Designing a minibinder against a carboxymuconolactone decarboxylase family protein

A phenylalanine on a loop, beside a helix rich in charged side chains, marks this site on the target, a bacterial carboxymuconolactone decarboxylase family protein. All structures and binding effects described here are inferred by computation, not observed in experiments.

Target sequence: MIMANKADYEKGIEIRKKLSGKRFGRASSALAELAPDLEEMLNEVVFGRVWTRPGLELKMRSAVTIAALTALQRLPQLKTHIANGLNAGLTKQEIIEILTHMAFYAGVPTAVNAFQLAKEVFTEEGV

Starting minibinder, 93 residues: GEEEKNRLYDEAEELIRQIKAQGRLKLTPSIQNNLRAQVYALGEAEFIRAAVRFLRKVLAGADLEAAARELKKVVDPEDADNVVDPLREAAAN

Predicted complex (target, then binder):
């Protein structure tokens, strides 16, 4: 698998740029500072090989990601991925529907936390 | 195609390592990773070649803003600034 690392990394960066938009490369990262090899693996594997699989449309992958992070209450990553969801093609209303659905599968207080983050993202993105 | 981009990426990564090894610019791991990512984000061989030329000038000690102006002749100013900004940060350290 080592022979595909640059191609996977390139694909990963392409996806991250699309998802992050103007946020790409602007945030400081403890992972990049403390564990750069792990960050490289995320770009190669998560973004380069998982997010690029043809079996789901990009916005559907984003919906699955938002749902999982909501259920797990990974709030910093959830906020990032709500913003990524807009760039992946989810509408504001589709994000609201995803979070409404999660209220009944992951709990209402869980969804309330997610809605607060969604409100912040919608304000920041002007939607 | 893809083989040309791979050779250019290899060269860019080596130049970044050499710039870090010089120690004249303080390339923290975060800055180094951002610089690498911004080179890959250029996407097209023509733009990556221009970034490689830019990195060679930086390695050789060229004035950073003069090298950035040459990069902007090929690469859109926003994309060029994304590549240059990590080195601006390193120079400010």
């Amino acid at each position: 698998m080592i022979m595909a690392n640059k191609a996977d990394y390139e694909k990963g960066i392409e996806i991250r740029k699309k998802l992050s938009g103007k946020r790409f490369g602007r945030a400081s990262s403890a992972l990049a500072e403390l564990a750069p090899d792990l960050e490289e693996m995320l770009n190669e594997v998560v973004f380069g090989r998982v997010w690029t699989r043809p079996g789901l449309e990009l916005k559907m992958r984003s919906a699955v990601t938002i749902a999982a992070l909501t259920a797990l209450q990974r709030l910093p990553q959830l906020k990032t991925h709500i913003a990524n969801g807009l760039n992946a093609g989810l509408t504001k209303q589709e994000i609201i529907e995803i979070l409404t659905h999660m209220a009944f599968y992951a709990g209402v207080p869980t969804a309330v936390n997610a809605f607060q983050l969604a409100k912040e993202v919608f304000t920041e993105e002007g939607v | 195609g893809e083989e040309e981009k791979n050779r250019l990426y290899d060269e860019a990564e080596e130049l970044i390592r050499q710039i870090k090894a010089q120690g004249r610019l303080k390339l923290t791991p975060s800055i180094q990773n951002n610089l690498r990512a911004q080179v890959y984000a250029l996407g097209e061989a023509e733009f990556i070649r221009a970034a490689v030329r830019f990195l060679r000038k930086v390695l050789a000690g060229a004035d950073l803003e003069a090298a950035a102006r040459e990069l902007k002749k090929v690469v859109d100013p926003e994309d060029a600034d994304n590549v240059v900004d990590p080195l601006r940060e390193a120079a400010a350290n």

At the start, binder helix 2 sets Q38 and A41 against that phenylalanine, target F24, and lays Y40 across target K6, Y9, E10 and I13. Binder helix 1 pairs charges with target K6 and E10, while helix 5 reaches target R26. Each candidate adds mutations to the parent sequence, meaning the best binder so far, and is compared with it.

1. Problem: What does R36K, in helix 2, do to the starting design? Solution: The candidate ranks about the same and is not kept. Like arginine, lysine lies against target Y9 and forms a salt bridge with target E40, so either long, positive side chain seems to serve. Binder E13 also gains a salt bridge to target K6.

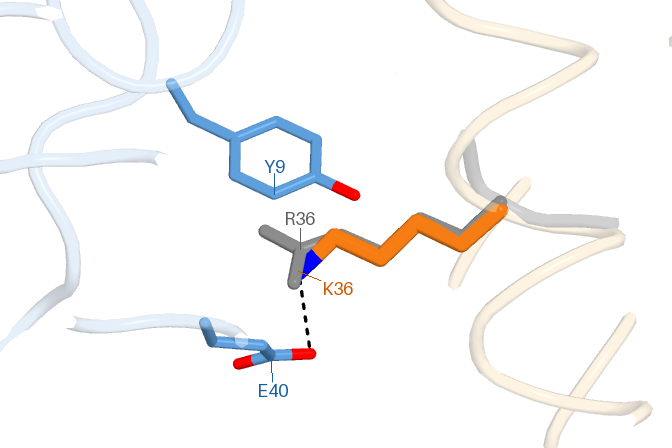
R36K beside target Y9 and E40, with the old side chain gray, the new one orange and target residues blue. Dashes in these pictures mark polar contacts in a single prediction; the discussion ignores those that don't recur across predictions.

2. Problem: How does Q38G, also in helix 2, fare? Solution: It ranks far better and becomes the parent sequence. Glutamine rests on target F24, whereas glycine only grazes it. Binder S30 and N34 gain hydrogen bonds to the backbone of target S29 and A27, and binder N33 meets target A32, although binder A41 loses its backbone hydrogen bond to target K17. Removing the side chain probably lets the target loop settle along helix 2.

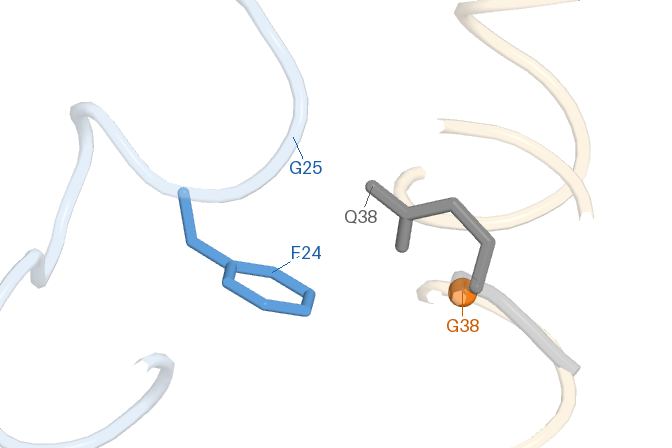
Q38G beside target F24 and G25.

3. Problem: What follows from Y40I/N82A, in helices 2 and 5? Solution: Predicted affinity is far lower. In the parent sequence, Y40 covers target K6, Y9, E10 and I13, while N82 touches target F24 and hydrogen-bonds to target R26. The candidate cannot be placed reliably on the target, so its own contacts are unknown.

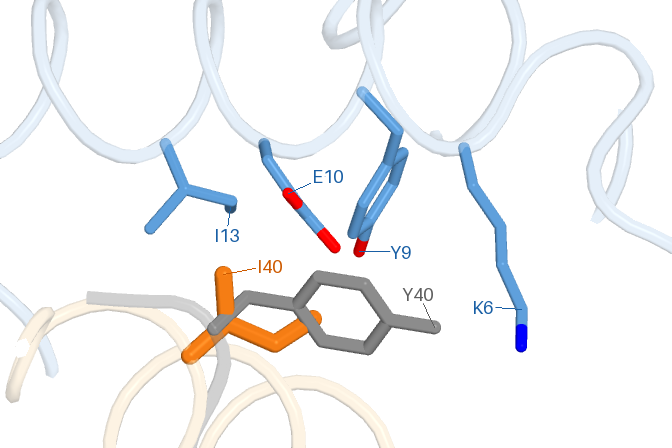
Y40I with target K6, Y9, E10 and I13.

4. Problem: How does N33S/D85Y, in the same two helices, compare? Solution: It is predicted to improve binding, and both mutations are carried forward. Binder position 33 trades contact with target A32 for a hydrogen bond to target E39, and binder S30 now touches target E33. Tyrosine gives up aspartate's salt bridge but still lies against target R26, a plausible match because aromatic rings pair well with arginine.

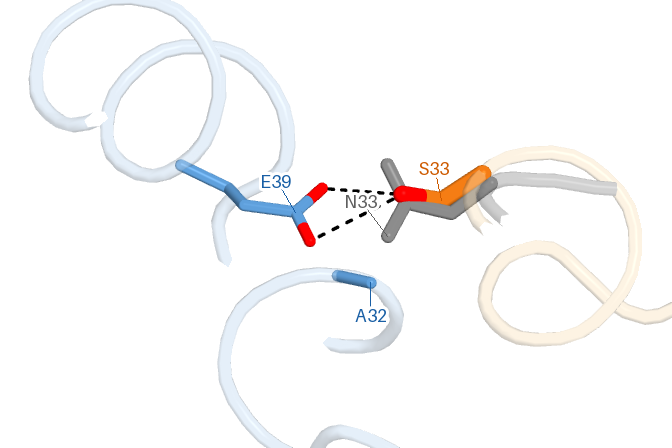
N33S near target A32 and E39.

5. Problem: What is the effect of E13R/R36K, in helices 1 and 2? Solution: The candidate ranks worse. Where glutamate hardly reaches target K6, arginine brings a like charge close to it, and binder Y9 loses its contact there. Binder K36 stays on target Y9 but lacks the salt bridge to target E40. Repulsion is a plausible cause, though it is not tested alone.

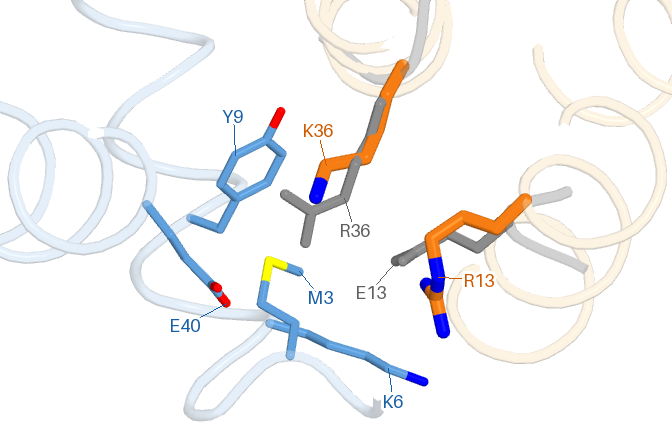
R36K and E13R with target M3, K6, Y9 and E40.

6. Problem: Where does K5R/N34G, again in helices 1 and 2, rank? Solution: It ranks far worse. Arginine preserves the salt bridge to target E10, but glycine loses asparagine's hydrogen bonds to the backbone of target G25 and A27. Binder S30 also leaves target S28. This suggests that the asparagine amide helps hold the target loop.

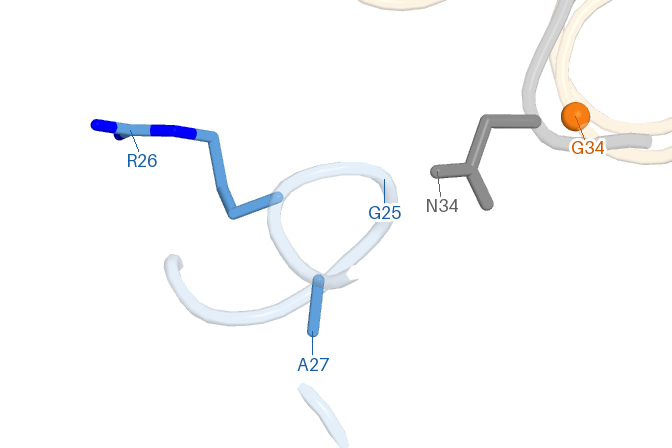
N34G beside target G25, R26 and A27.

7. Problem: What happens with S33R/Y40S, both in helix 2? Solution: The pair is predicted to impair binding greatly, and no dependable model of the complex emerges. A long arginine replaces the serine bonded to target E39, and a small serine replaces the ring covering target Y9, E10 and I13. Either change could be responsible.

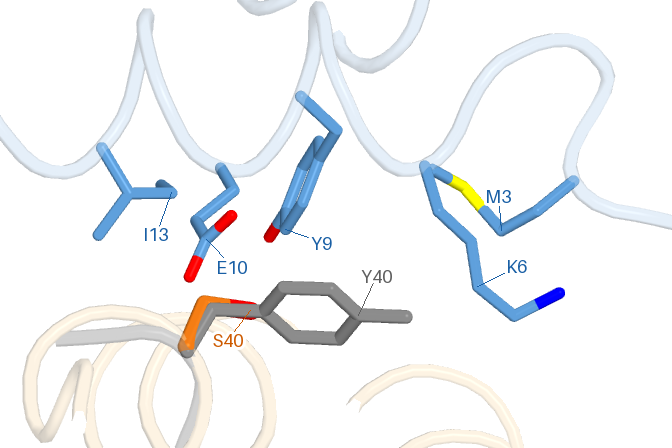
Y40S laid onto the parent sequence's pose, with target M3, K6, Y9, E10 and I13.

8. Problem: What comes of A37L/G43L, in helix 2 and the following loop? Solution: Predicted affinity is much lower. The original residues only brush the target, whereas L37 presses on target I13 and F24, and L43 on target E10 and E14. Binder S30 loses packing against target E33, as does binder Y40 against target E10, so the added bulk may shift helix 2.

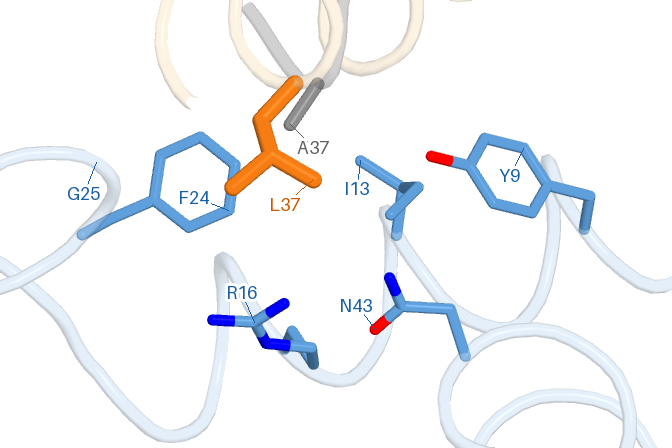
A37L among target Y9, I13, R16, F24, G25 and N43.

9. Problem: How does Y85E, in helix 5, affect the design? Solution: It ranks worse. Tyrosine leans on target R26, but glutamate finds no lasting contact despite its complementary charge, and binder N82 loses its hydrogen bond to that arginine. This single mutation suggests that a ring holds target R26 better than a flexible acid does.

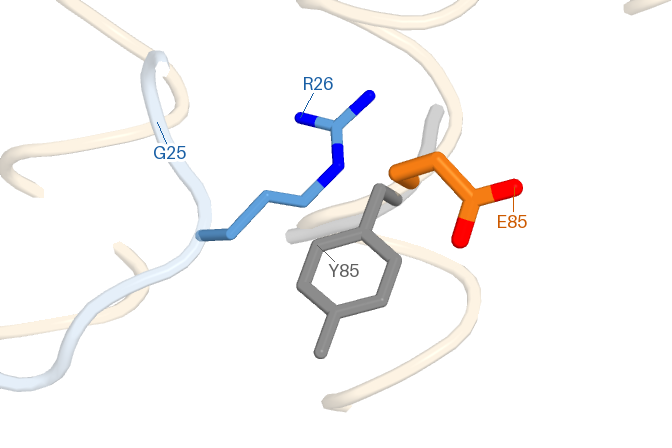
Y85E near target G25 and R26.

10. Problem: What does A41M/N82S, in helices 2 and 5, bring? Solution: The candidate ranks far worse. Methionine extends alanine's contact with target F24 to target I13 and K17. Serine scarcely reaches target F24 and lacks asparagine's hydrogen bond to target R26. Crowding at the first position or lost reach at the second could explain the result.

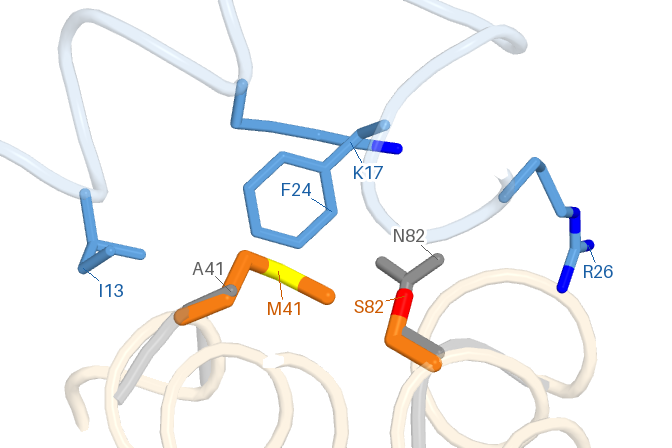
A41M and N82S with target I13, K17, F24 and R26.

11. Problem: How does Y40N/D79W, in those same helices, turn out? Solution: Predicted affinity is far lower, and the binder's placement becomes uncertain. Asparagine offers much less surface than tyrosine for target Y9, E10 and I13, and tryptophan cannot reproduce aspartate's salt bridge to target K17. Both losses may matter.

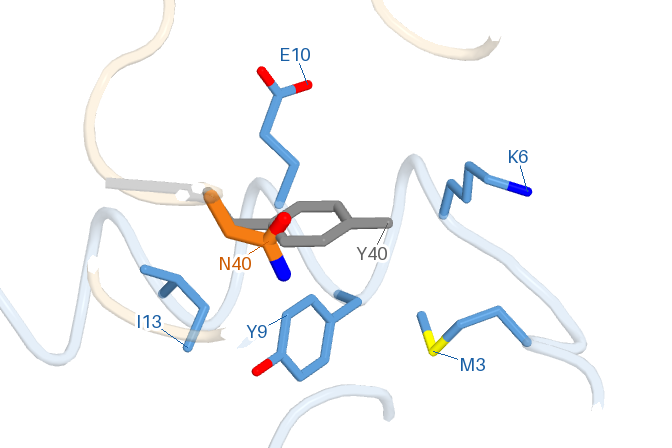
Y40N laid onto the parent sequence's pose, near target M3, K6, Y9, E10 and I13.

12. Problem: What should we expect of P29L/Y85D, also in helices 2 and 5? Solution: It is predicted to impair binding severely. The parent sequence has proline against target E33 and tyrosine against target R26, but the candidate's model is too uncertain for contacts to be read. Aspartate at binder position 85 allows a defined complex in earlier designs, so losing the proline may contribute.

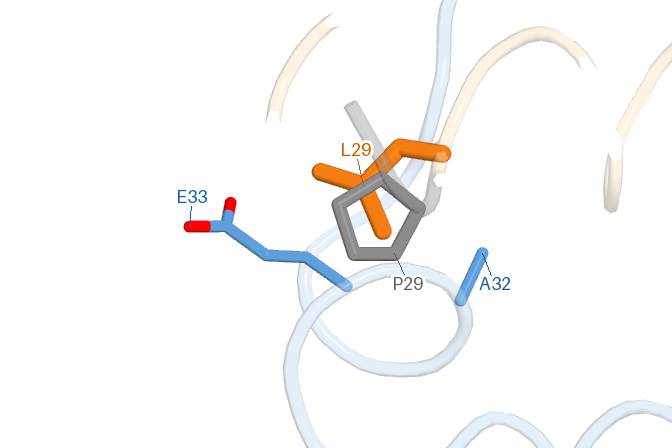
P29L beside target A32 and E33.

13. Problem: Where does A41E/D79E, in helices 2 and 5, land? Solution: It ranks far worse. Binder E41 spreads from target F24 onto target I13 and K17, putting a charge beside hydrophobic side chains. Binder E79 loses aspartate's salt bridge to target K17, which pairs with binder E78 instead. As with methionine, position 41 may have too little room.

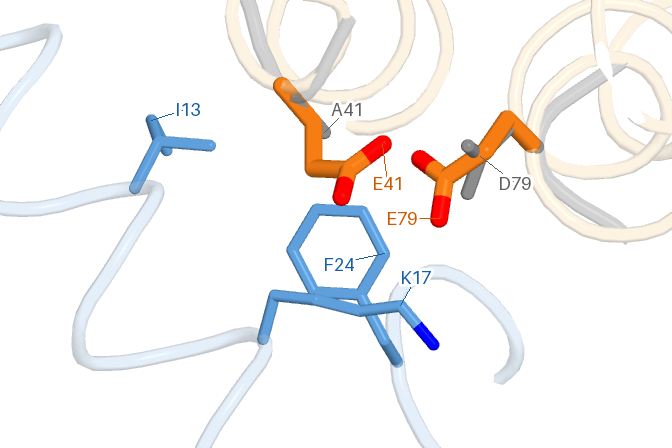
A41E and D79E with target I13, K17 and F24.

14. Problem: What results from S30H/Y40M, both in helix 2? Solution: Predicted affinity is much lower. Histidine still touches target S28 but loses serine's hydrogen bonds with target S29 and E33. Methionine keeps tyrosine's packing partners and adds target M3. The cost could lie in the missing hydrogen bonds or in exchanging a rigid ring for a flexible chain.

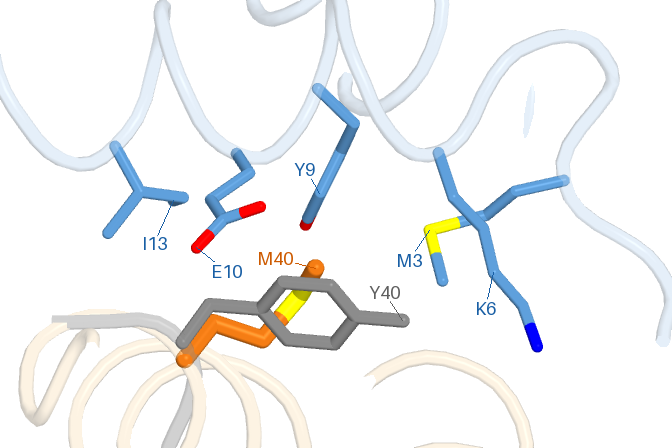
Y40M among target M3, K6, Y9, E10 and I13.

15. Problem: How does K5L/N82E, in helices 1 and 5, perform? Solution: The pair is predicted to impair binding greatly. Leucine forfeits the salt bridge to target E10, while glutamate stays on target F24 and turns the hydrogen bond with target R26 into a salt bridge. The new charge pair apparently fails to repay the loss, or is itself unhelpful.

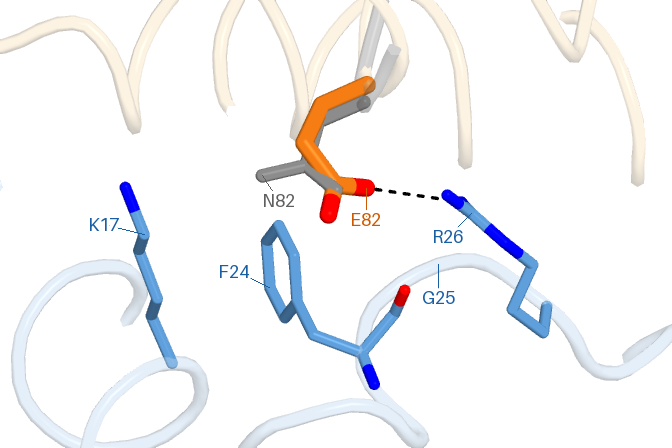
N82E near target K17, F24, G25 and R26.

16. Problem: What about K5V/N82S, at the same positions? Solution: This candidate ranks far worse, with no trustworthy arrangement on the target. Valine has no charge to offer target E10, and serine is probably too short to span target F24 and R26, as in candidate 10.

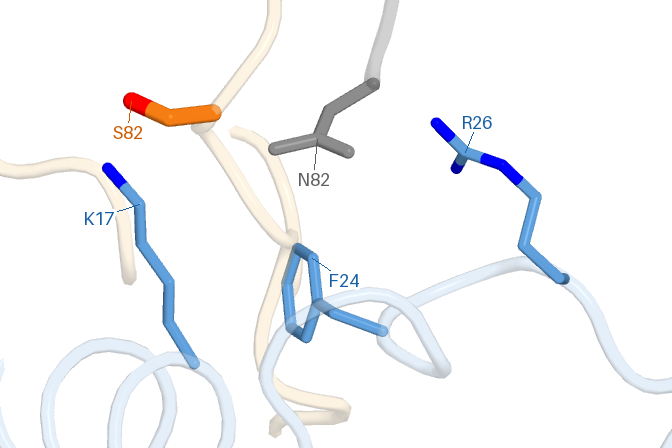
N82S laid onto the parent sequence's pose, with target K17, F24 and R26.

17. Problem: What does R36K/F47K, in helices 2 and 3, do? Solution: Predicted affinity is higher, and the candidate becomes the parent sequence. Binder K36 remains against target Y9 without arginine's salt bridge to target E40, and neither residue at binder position 47 has a consistent target contact. The contacts do not explain the gain. Since R36K brings no improvement in candidates 1 and 5, an indirect effect of F47K is possible but unproven.

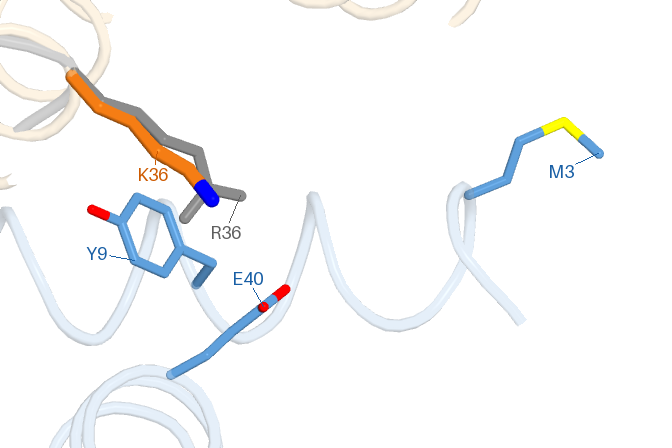
R36K with target M3, Y9 and E40.

18. Problem: How does K5L/D10E, both in helix 1, compare? Solution: It ranks worse. Leucine loses the salt bridge to target E10, and the new glutamate loses aspartate's bridge to target K6. Binder E13 and Y40 pick up polar contacts with target K6, and binder T28 with target E33, but these seem not to replace the original charge pairs.

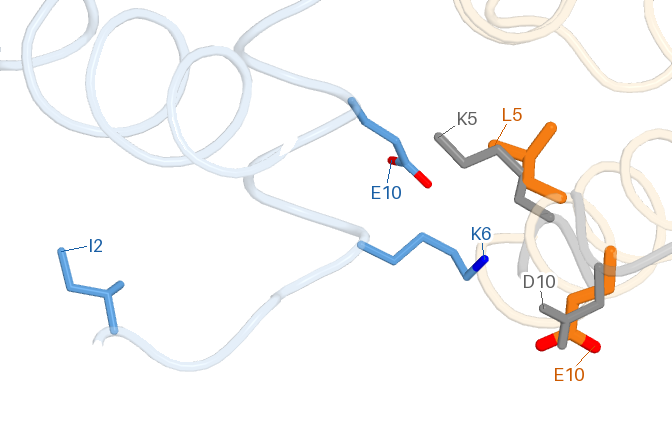
D10E and K5L near target I2, K6 and E10.

The best design overall is candidate 17, which carries N33S/R36K/Q38G/F47K/D85Y. It ranks far better than the start, and its interface is predicted with confidence.

Final sequence: GEEEKNRLYDEAEELIRQIKAQGRLKLTPSIQSNLKAGVYALGEAEKIRAAVRFLRKVLAGADLEAAARELKKVVDPEDADNVVYPLREAAAN

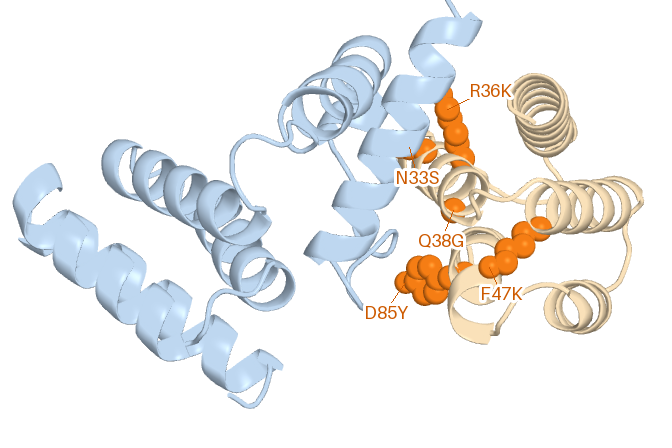
The final complex, with the target pale blue, the binder pale orange and side chains that differ from the start as orange spheres.

The predictions favor a binder whose helix 2 presents small residues to target F24. Glycine at binder position 38 is the one gain traced to a single mutation, and candidates that enlarge binder A37 or A41 rank far worse despite added contacts. Short polar side chains complete this face, with binder S30 and N34 bonding to the target loop's backbone and binder S33 to target E39. Binder P29 rests on target E33, and the broad ring of binder Y40 covers the target helix around I13. Every candidate lacking that ring ranks far worse, though each also carries a second mutation.

Around this core, the predictions favor binder K5, D10 and D79 opposite target E10, K6 and K17, and lysine or arginine at binder position 36 against target Y9. At target R26 they favor the amide of binder N82 and the ring of binder Y85. They disfavor extra bulk near target F24, a positive charge beside target K6, hydrophobic replacements for binder K5, and swapping the partners of target R26 for acids merely to match its charge.